Side-chain swaps in a minibinder against a nucleotidyltransferase family protein

The target is a nucleotidyltransferase family protein from Pseudomonadota, possibly a single domain of it.

Target sequence: MSEALEHHLVQAIQRNRWNALILSRAAQLGFEDWWLTAGCIAQSVWNVACDRDIHAGILDYDLFYFDPDTSWDAENEVISEAARIFSDVPVEVQVRNQARVPLWYEKKFGISFGSVHRASDGIDRFPCATVAVGVRLLNEKLEVYSPFGLTSLFEGVLKPNRTLPIPDVYEEKTRRWQREWPHLRREPW

Starting binder sequence: MKLRRRMTKREVKELIAELRKKADETGDMRYADAASMAIKARVYSKTDEVDLSEVYDKYGDLFEDQ

Predicted complex (target, then binder):
Amino acid sequence: MSEALEHHLVQAIQRNRWNALILSRAAQLGFEDWWLTAGCIAQSVWNVACDRDIHAGILDYDLFYFDPDTSWDAENEVISEAARIFSDVPVEVQVRNQARVPLWYEKKFGISFGSVHRASDGIDRFPCATVAVGVRLLNEKLEVYSPFGLTSLFEGVLKPNRTLPIPDVYEEKTRRWQREWPHLRREPW
Amino acid sequence: MKLRRRMTKREVKELIAELRKKADETGDMRYADAASMAIKARVYSKTDEVDLSEVYDKYGDLFEDQ
């Protein structure tokens, strides 16, 4: 069951030209610990389910990485390098050092994010478990990270992840997604 | 801090530093997002003139005076 869902996920991801290009080049940033994740992954699956253009409605492509150097100079250089590597990709590729999330999260939300030791820690803490999925190219094979499984993603069921108490973020995002992909069903926080 | 639609590469580098500082001071990551977009615009510019129109249109409300 899960191997079949991973196969379908990989197929949907590879049909999205921008996902495919980002996955093929992301290692050029020089980090081994990275994942393409969240909306660009999940929304490709939903576009297949809706028989839509695979790229439809996908605004951002989120690339998580882990760098213990949390200085702005380090992140600015990664952003500069990503801009060069993805200069021919006409969508917004957002590179995000997961090690920096704890430094700003409490100011924004009034709660601690928790320690971060790898890029997947950020995926584990998404407020919607359904989109907590990462993909990366490792040794010429796509690797899938799905800490909550893939069933809800393919069933079109948006489920909360209450690891962090941010119900307003969950409600806002899931209502917005439901408007764009009407087959989606929301579980309440 | 001042934002214009066209700025020199040196001016944009200074703007990026100010935006990063403001992100740290406020916790408002819109400042960091604006800095990231400005970095990309600076990288893509083939001359000393950087086109910040997209930054201006999307994040102009973060800047008070011109």

All structures and effects on binding described here are computer predictions, not laboratory measurements.

1. p.Lys21Arg leaves computed binding about level. Lys21, on the binder's first helix, has no steady partner, and arginine keeps its charge while only grazing target Trp72. The starting sequence remains the working design.

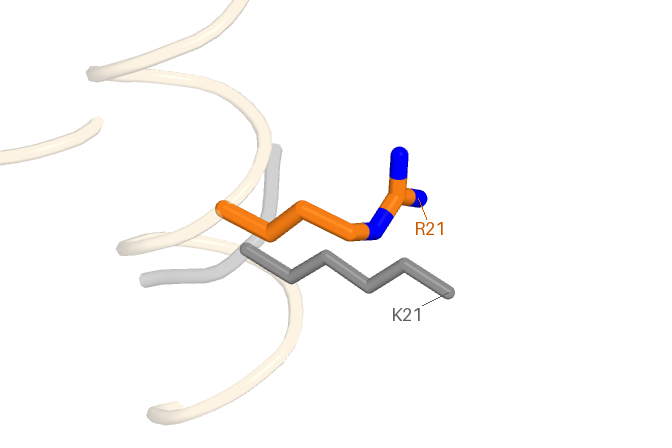
p.Lys21Arg, with the old side chain gray and the new one orange; target residues, blue in these close-ups, are too distant to appear here. Each close-up shows one of several predicted models, with close polar atoms joined by dashes; the text counts only contacts that most of the models share.

2. p.Ser36Tyr + p.Ile39Thr is predicted to diminish binding sharply. On the binder's second helix, Ser36 rests against target Ile79, and Ile39 against target Asn76, Ile79 and Ser80. The variant has no reliable placement on the target. Threonine offers less hydrophobic surface and tyrosine adds bulk, so either could be responsible. Neither is kept.

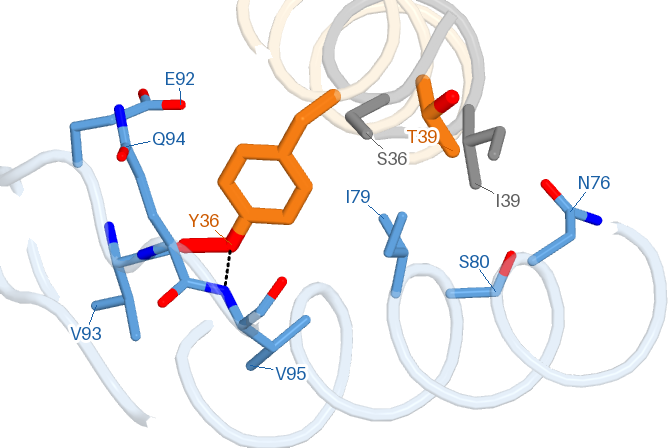
p.Ser36Tyr + p.Ile39Thr beside target Asn76, Ile79, Ser80 and residues Glu92 to Val95.

3. With p.Ser36Asn + p.Lys40Arg + p.Tyr44Arg, computed binding goes down. Asn36 still touches target Ile79. Binder Arg40 preserves the lysine's salt bridge to target Glu92, but loses its packing on Ile79 and its hydrogen bond to the Val93 backbone. Binder Arg44 hydrogen-bonds to the backbone of target Ala83, as tyrosine did, and also Phe86, while giving up Ser87. The losses at position 40 may outweigh these gains and a new salt bridge from binder Lys58 to target Glu92. The set is dropped.

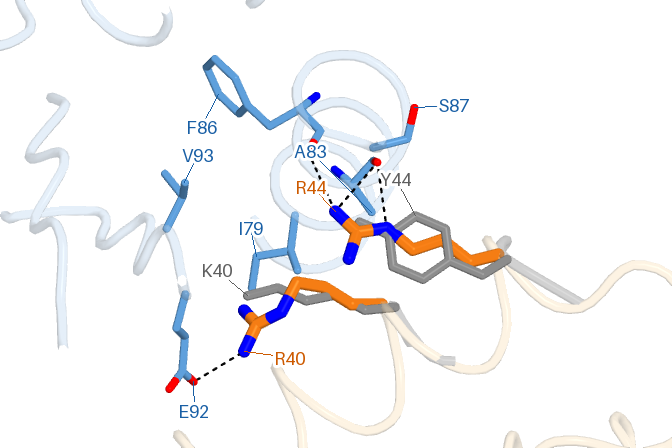
p.Lys40Arg and p.Tyr44Arg with target Ile79, Ala83, Phe86, Ser87, Glu92 and Val93.

4. Computed binding falls steeply with p.Ile16Leu + p.Lys40Leu, and both are discarded. No dependable complex emerges. Binder Ile16 only brushes target Asn76, so suspicion falls more on position 40, where leucine can form neither the salt bridge nor the hydrogen bond.

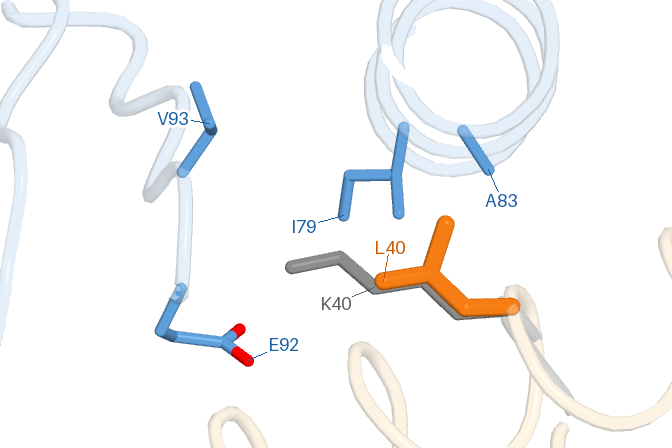
p.Lys40Leu, laid onto the earlier pose, near target Ile79, Ala83, Glu92 and Val93.

5. p.Lys40Trp is predicted to diminish binding and is not kept. Lysine lays its carbon chain across target Ile79 and Ala83 while its amine reaches Glu92 and the Val93 backbone. A rigid, uncharged indole probably cannot do both jobs, though the variant's placement is uncertain.

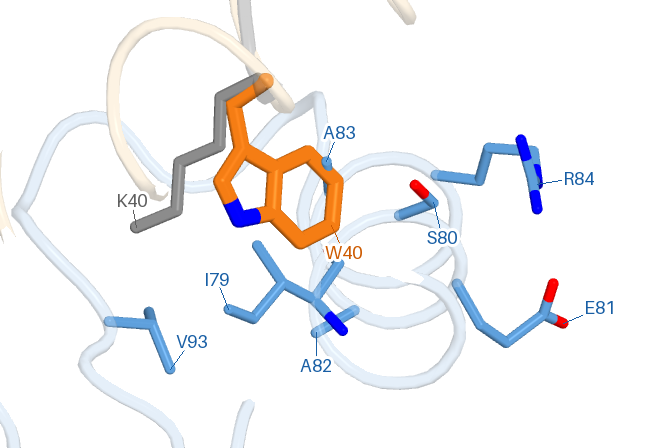
p.Lys40Trp, laid onto the earlier pose, beside target residues Ile79 to Arg84 and Val93.

6. p.Gly27Tyr + p.Ile39Asn + p.Lys40Thr sends computed binding far down. Gly27, in a binder loop, lies at the edge of target Lys107 and Lys108. The other two swaps put short polar groups where longer side chains covered target Ile79. Without a credible pose the causes cannot be separated, and none is retained.

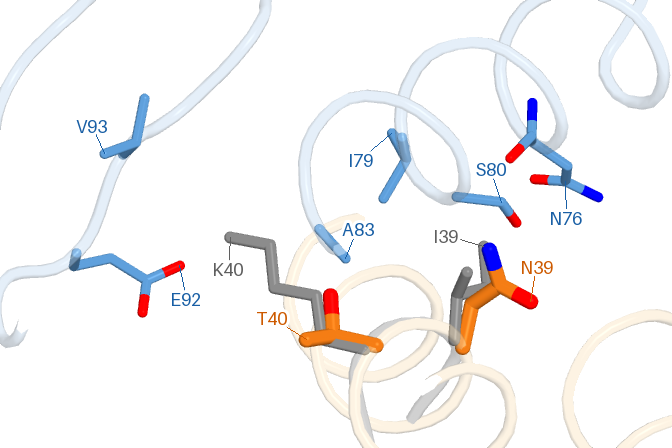
p.Ile39Asn and p.Lys40Thr, laid onto the earlier pose, near target Asn76, Ile79, Ser80, Ala83 and Glu92.

7. A large drop in computed binding follows p.Val43Tyr. Binder Val43 fits against Ser80 and Ala83 on a target helix, and the tyrosine variant finds no convincing placement. The ring is probably too large for this close approach between helices. Valine stays.

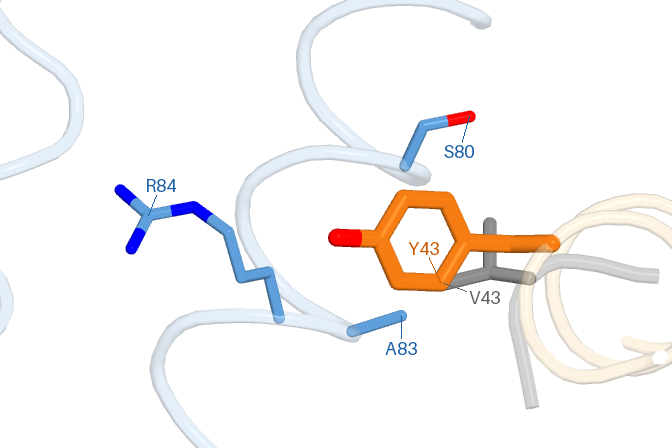
p.Val43Tyr facing target Ser80, Ala83 and Arg84.

8. p.Lys40Phe is predicted to diminish binding greatly, leaving no trustworthy pose. Phenylalanine is hydrophobic enough for target Ile79 and Ala83 but offers nothing to Glu92 or the Val93 carbonyl. The site appears to need lysine's slender reach together with its charge, and lysine is retained.

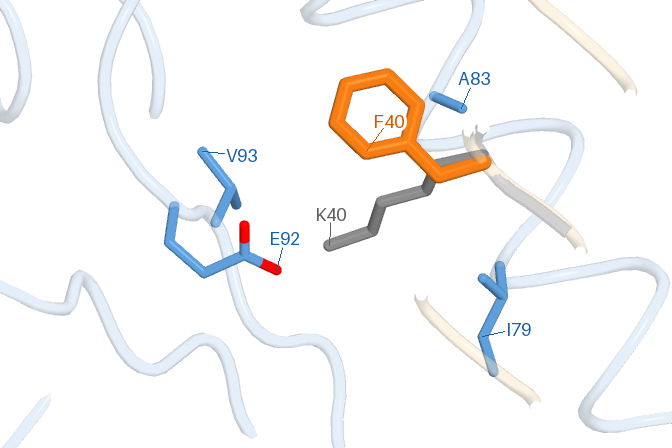
p.Lys40Phe, laid onto the earlier pose, with target Ile79, Ala83, Glu92 and Val93.

9. With p.Arg20Tyr + p.Ala23Leu + p.Asp33Trp, computed binding goes down heavily. In the working design, Arg20 lies against target Trp72 and hydrogen-bonds to it and to Asn76, Ala23 skims Trp72, and Asp33 pairs with target Arg96. The variant cannot be placed reliably. Crowding or the missing salt bridge could explain this, and all three are dropped.

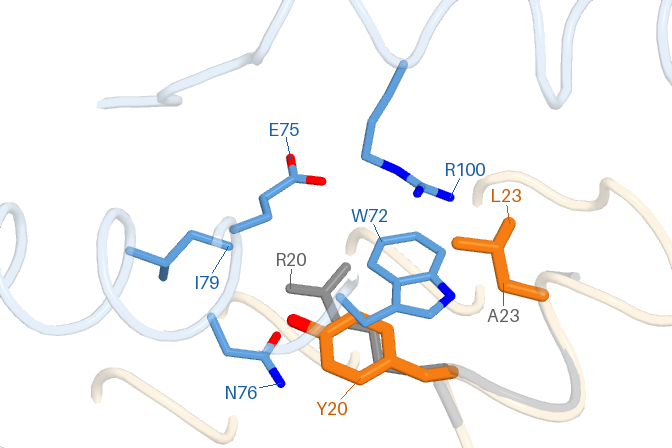
p.Arg20Tyr and p.Ala23Leu, laid onto the earlier pose, near target Trp72, Glu75, Asn76, Ile79 and Arg100.

10. p.Ser36Tyr + p.Val43Ala + p.Tyr44Glu is predicted to boost binding and becomes the working design. Serine reached only target Ile79; Tyr36 also packs against Gln94 and Val95 and hydrogen-bonds to the backbone of Val93 and Val95, on a target strand. Binder Ala43 keeps only target Ser80, and binder Glu44 hardly reaches Ala83. Binder Lys40 loses its bond to target Val93, while binder Met29 gains target Lys108. The strand contacts plausibly drive the gain, though no swap is isolated. Since Tyr36 is accommodated here, p.Ile39Thr looks the likelier problem in step 2.

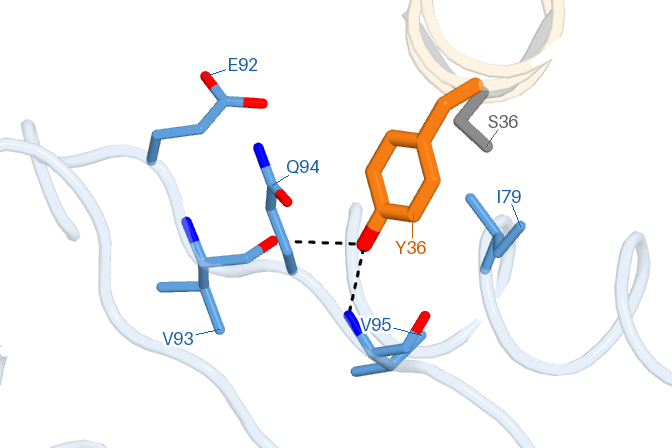
p.Ser36Tyr with target Ile79 and residues Glu92 to Val95.

11. p.Ile16Leu + p.Met29Lys takes computed binding far below the working design, with no settled pose. Binder Ile16 is peripheral, but Met29, on the second helix, packs against target Trp104 and Lys108. A lysine there would bring positive charge beside Lys108, a possible source of repulsion. Both are discarded.

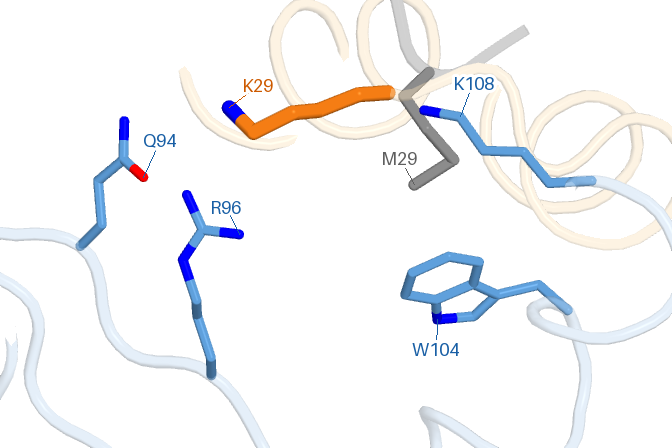
p.Met29Lys among target Gln94, Arg96, Trp104 and Lys108.

12. Computed binding goes down with p.Met29His. Histidine still touches target Lys108 but loses Trp104, suggesting that methionine's flexible, nonpolar chain is better suited to covering that indole. Methionine stays.

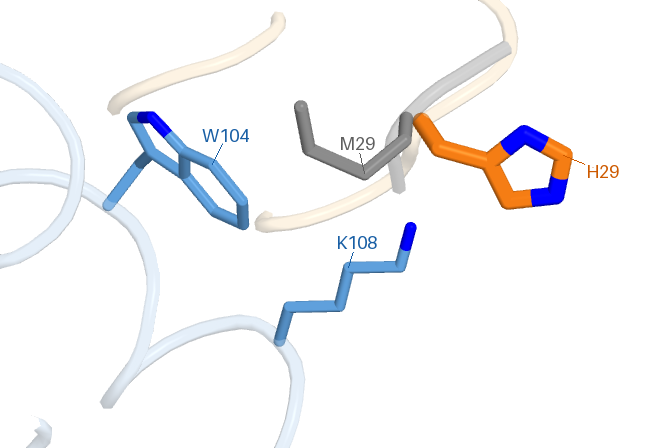
p.Met29His beside target Trp104 and Lys108.

13. p.Ile39Leu is predicted to diminish binding severely, and no reliable complex forms. Leucine matches isoleucine in size and hydrophobicity but branches one carbon farther out. The patch formed by target Asn76, Ile79 and Ser80 therefore seems to select for shape. Isoleucine is kept.

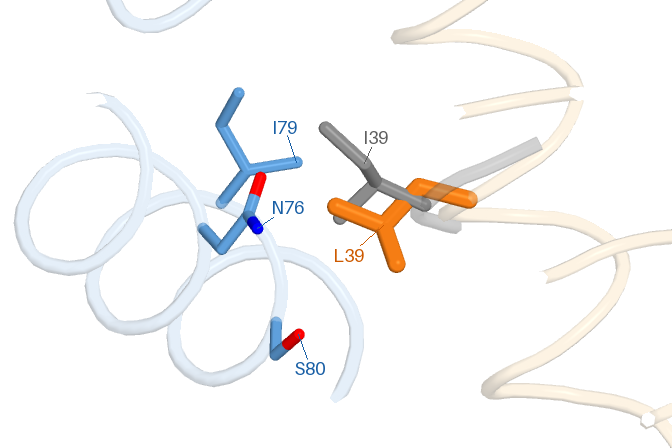
p.Ile39Leu against target Asn76, Ile79 and Ser80.

14. p.Arg20Gly brings computed binding down sharply and is rejected. In the working design, Arg20 packs on target Trp72, hydrogen-bonds to Asn76 and forms a salt bridge with Glu75, despite the like charge of nearby Arg100. Glycine removes that side chain and may also loosen the binder's first helix; the resulting pose is uncertain.

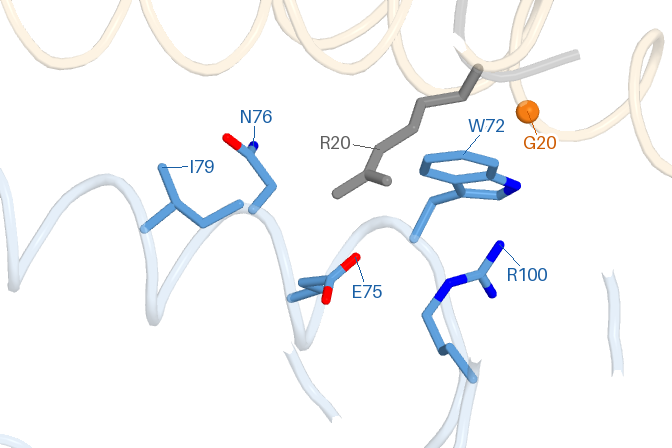
p.Arg20Gly near target Trp72, Glu75, Asn76, Ile79 and Arg100.

15. For p.Tyr36Leu + p.Ile39Leu, computed binding goes far down, without a dependable pose. Leu36 lacks a polar group for the target's Val93 and Val95 backbone. However, p.Ile39Leu alone already causes a large drop, so little can be inferred about position 36. Neither carries forward.

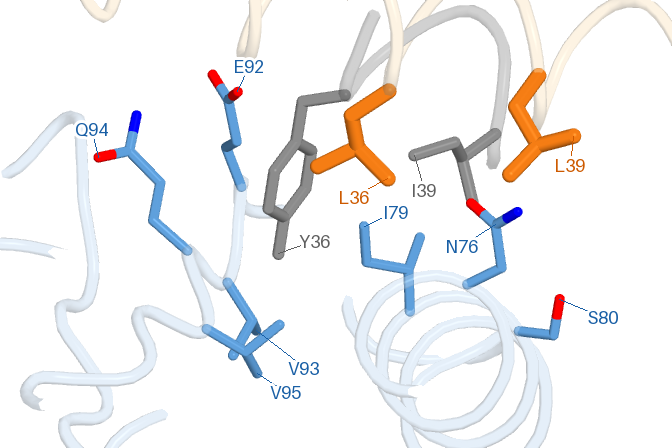
p.Tyr36Leu + p.Ile39Leu with target Asn76, Ile79, Ser80 and residues Glu92 to Val95.

16. With p.Tyr36Gln + p.Glu44Arg, computed binding goes up, and both enter the working design. Gln36 retains tyrosine's packing on target Ile79, Gln94 and Val95 and the bond to the Val95 backbone. The bond to target Val93 passes back to binder Lys40, which also packs on Ile79 again. Binder Arg44 rests on target Ala83 and hydrogen-bonds to its backbone, which glutamate scarcely touched. Elsewhere, binder Arg20 adds packing on target Glu75 and binder Met29 leaves target Lys108. The slimmer glutamine may give Lys40 room, but either swap could account for the gain.

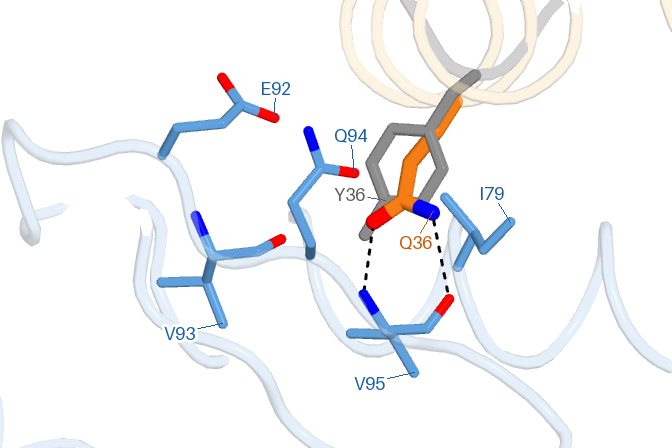
p.Tyr36Gln with target Ile79 and residues Glu92 to Val95.

17. p.Thr26Asp + p.Asp33Tyr + p.Ile39Glu is predicted to diminish binding markedly, and the variant has no convincing placement. Binder Thr26 only skirts target Lys107 and Lys108. Likelier causes are that Tyr33 forfeits the salt bridge to target Arg96 and that Glu39 puts a charge against target Ile79. The working design is unchanged.

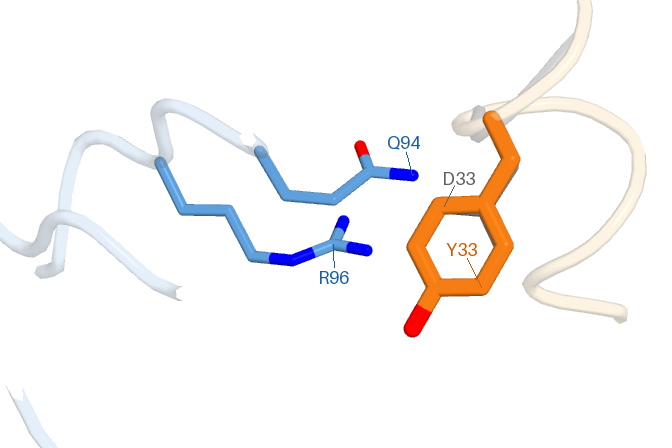
p.Asp33Tyr, laid onto the earlier pose, beside target Gln94 and Arg96.

18. p.Arg20Trp is predicted to boost binding and is kept. Tryptophan gives up the salt bridge to target Glu75 but preserves packing on Trp72 and Glu75 and the hydrogen bond to Asn76, and extends onto Ile79, Arg100 and Trp104. Binder Asp24 gains packing on target Leu103 and a hydrogen bond to Trp104, which binder Ala32 now touches too. The broad indole probably fills this site better while removing a positive charge beside target Arg100. Tyrosine here in step 9 came with two other swaps, so that result does not rule out aromatic rings.

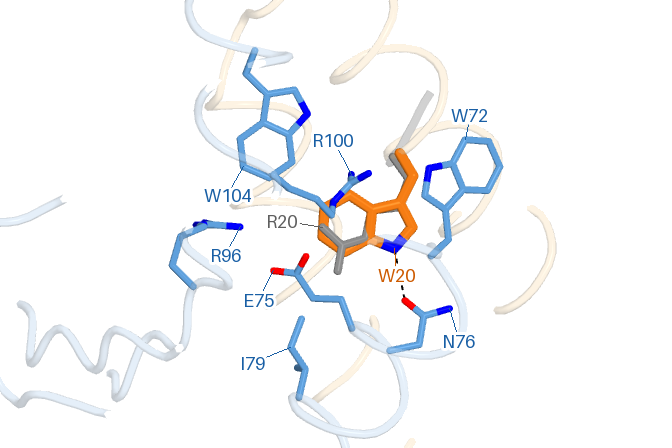
p.Arg20Trp among target Trp72, Glu75, Asn76, Ile79, Arg96, Arg100 and Trp104.

The best design overall is the start with p.Arg20Trp + p.Ser36Gln + p.Val43Ala + p.Tyr44Arg. Its computed binding is far stronger than the start's, and its interface is confidently modelled.

Final binder sequence: MKLRRRMTKREVKELIAELWKKADETGDMRYADAAQMAIKARARSKTDEVDLSEVYDKYGDLFEDQ

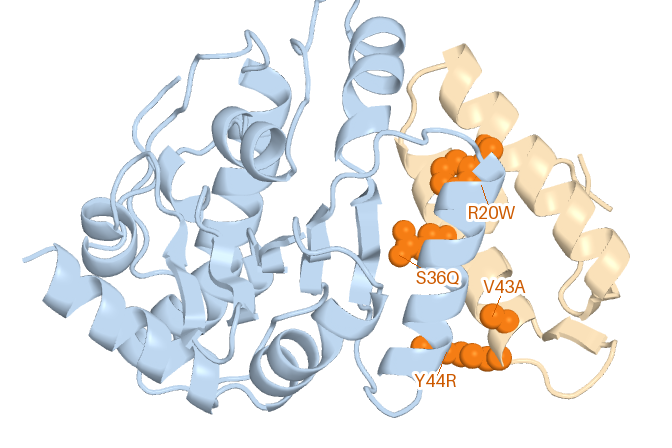
The final complex, with the target pale blue, the binder pale orange and side chains that differ from the start as orange spheres.

The predictions favor a binder that covers the target's Trp72, Ile79 and Trp104 and hydrogen-bonds to its strand at Val93 and Val95. At binder position 20 they favor tryptophan, with flexible, nonpolar Met29 nearby on target Trp104. Binder Asp24 and Asp33 complement target Arg100 and Arg96, although neither is tested alone.

Farther along the binder's second helix, the favored pattern is a polar side chain at 36 long enough to reach the strand, such as glutamine; isoleucine at 39; lysine at 40 for target Glu92 and Val93; and a small residue at 43. Arginine at 44 can bond to the target's Ala83 backbone. The predictions argue against glycine at 20, histidine at 29, aromatic rings at 40 or 43, and replacing Ile39, even with leucine.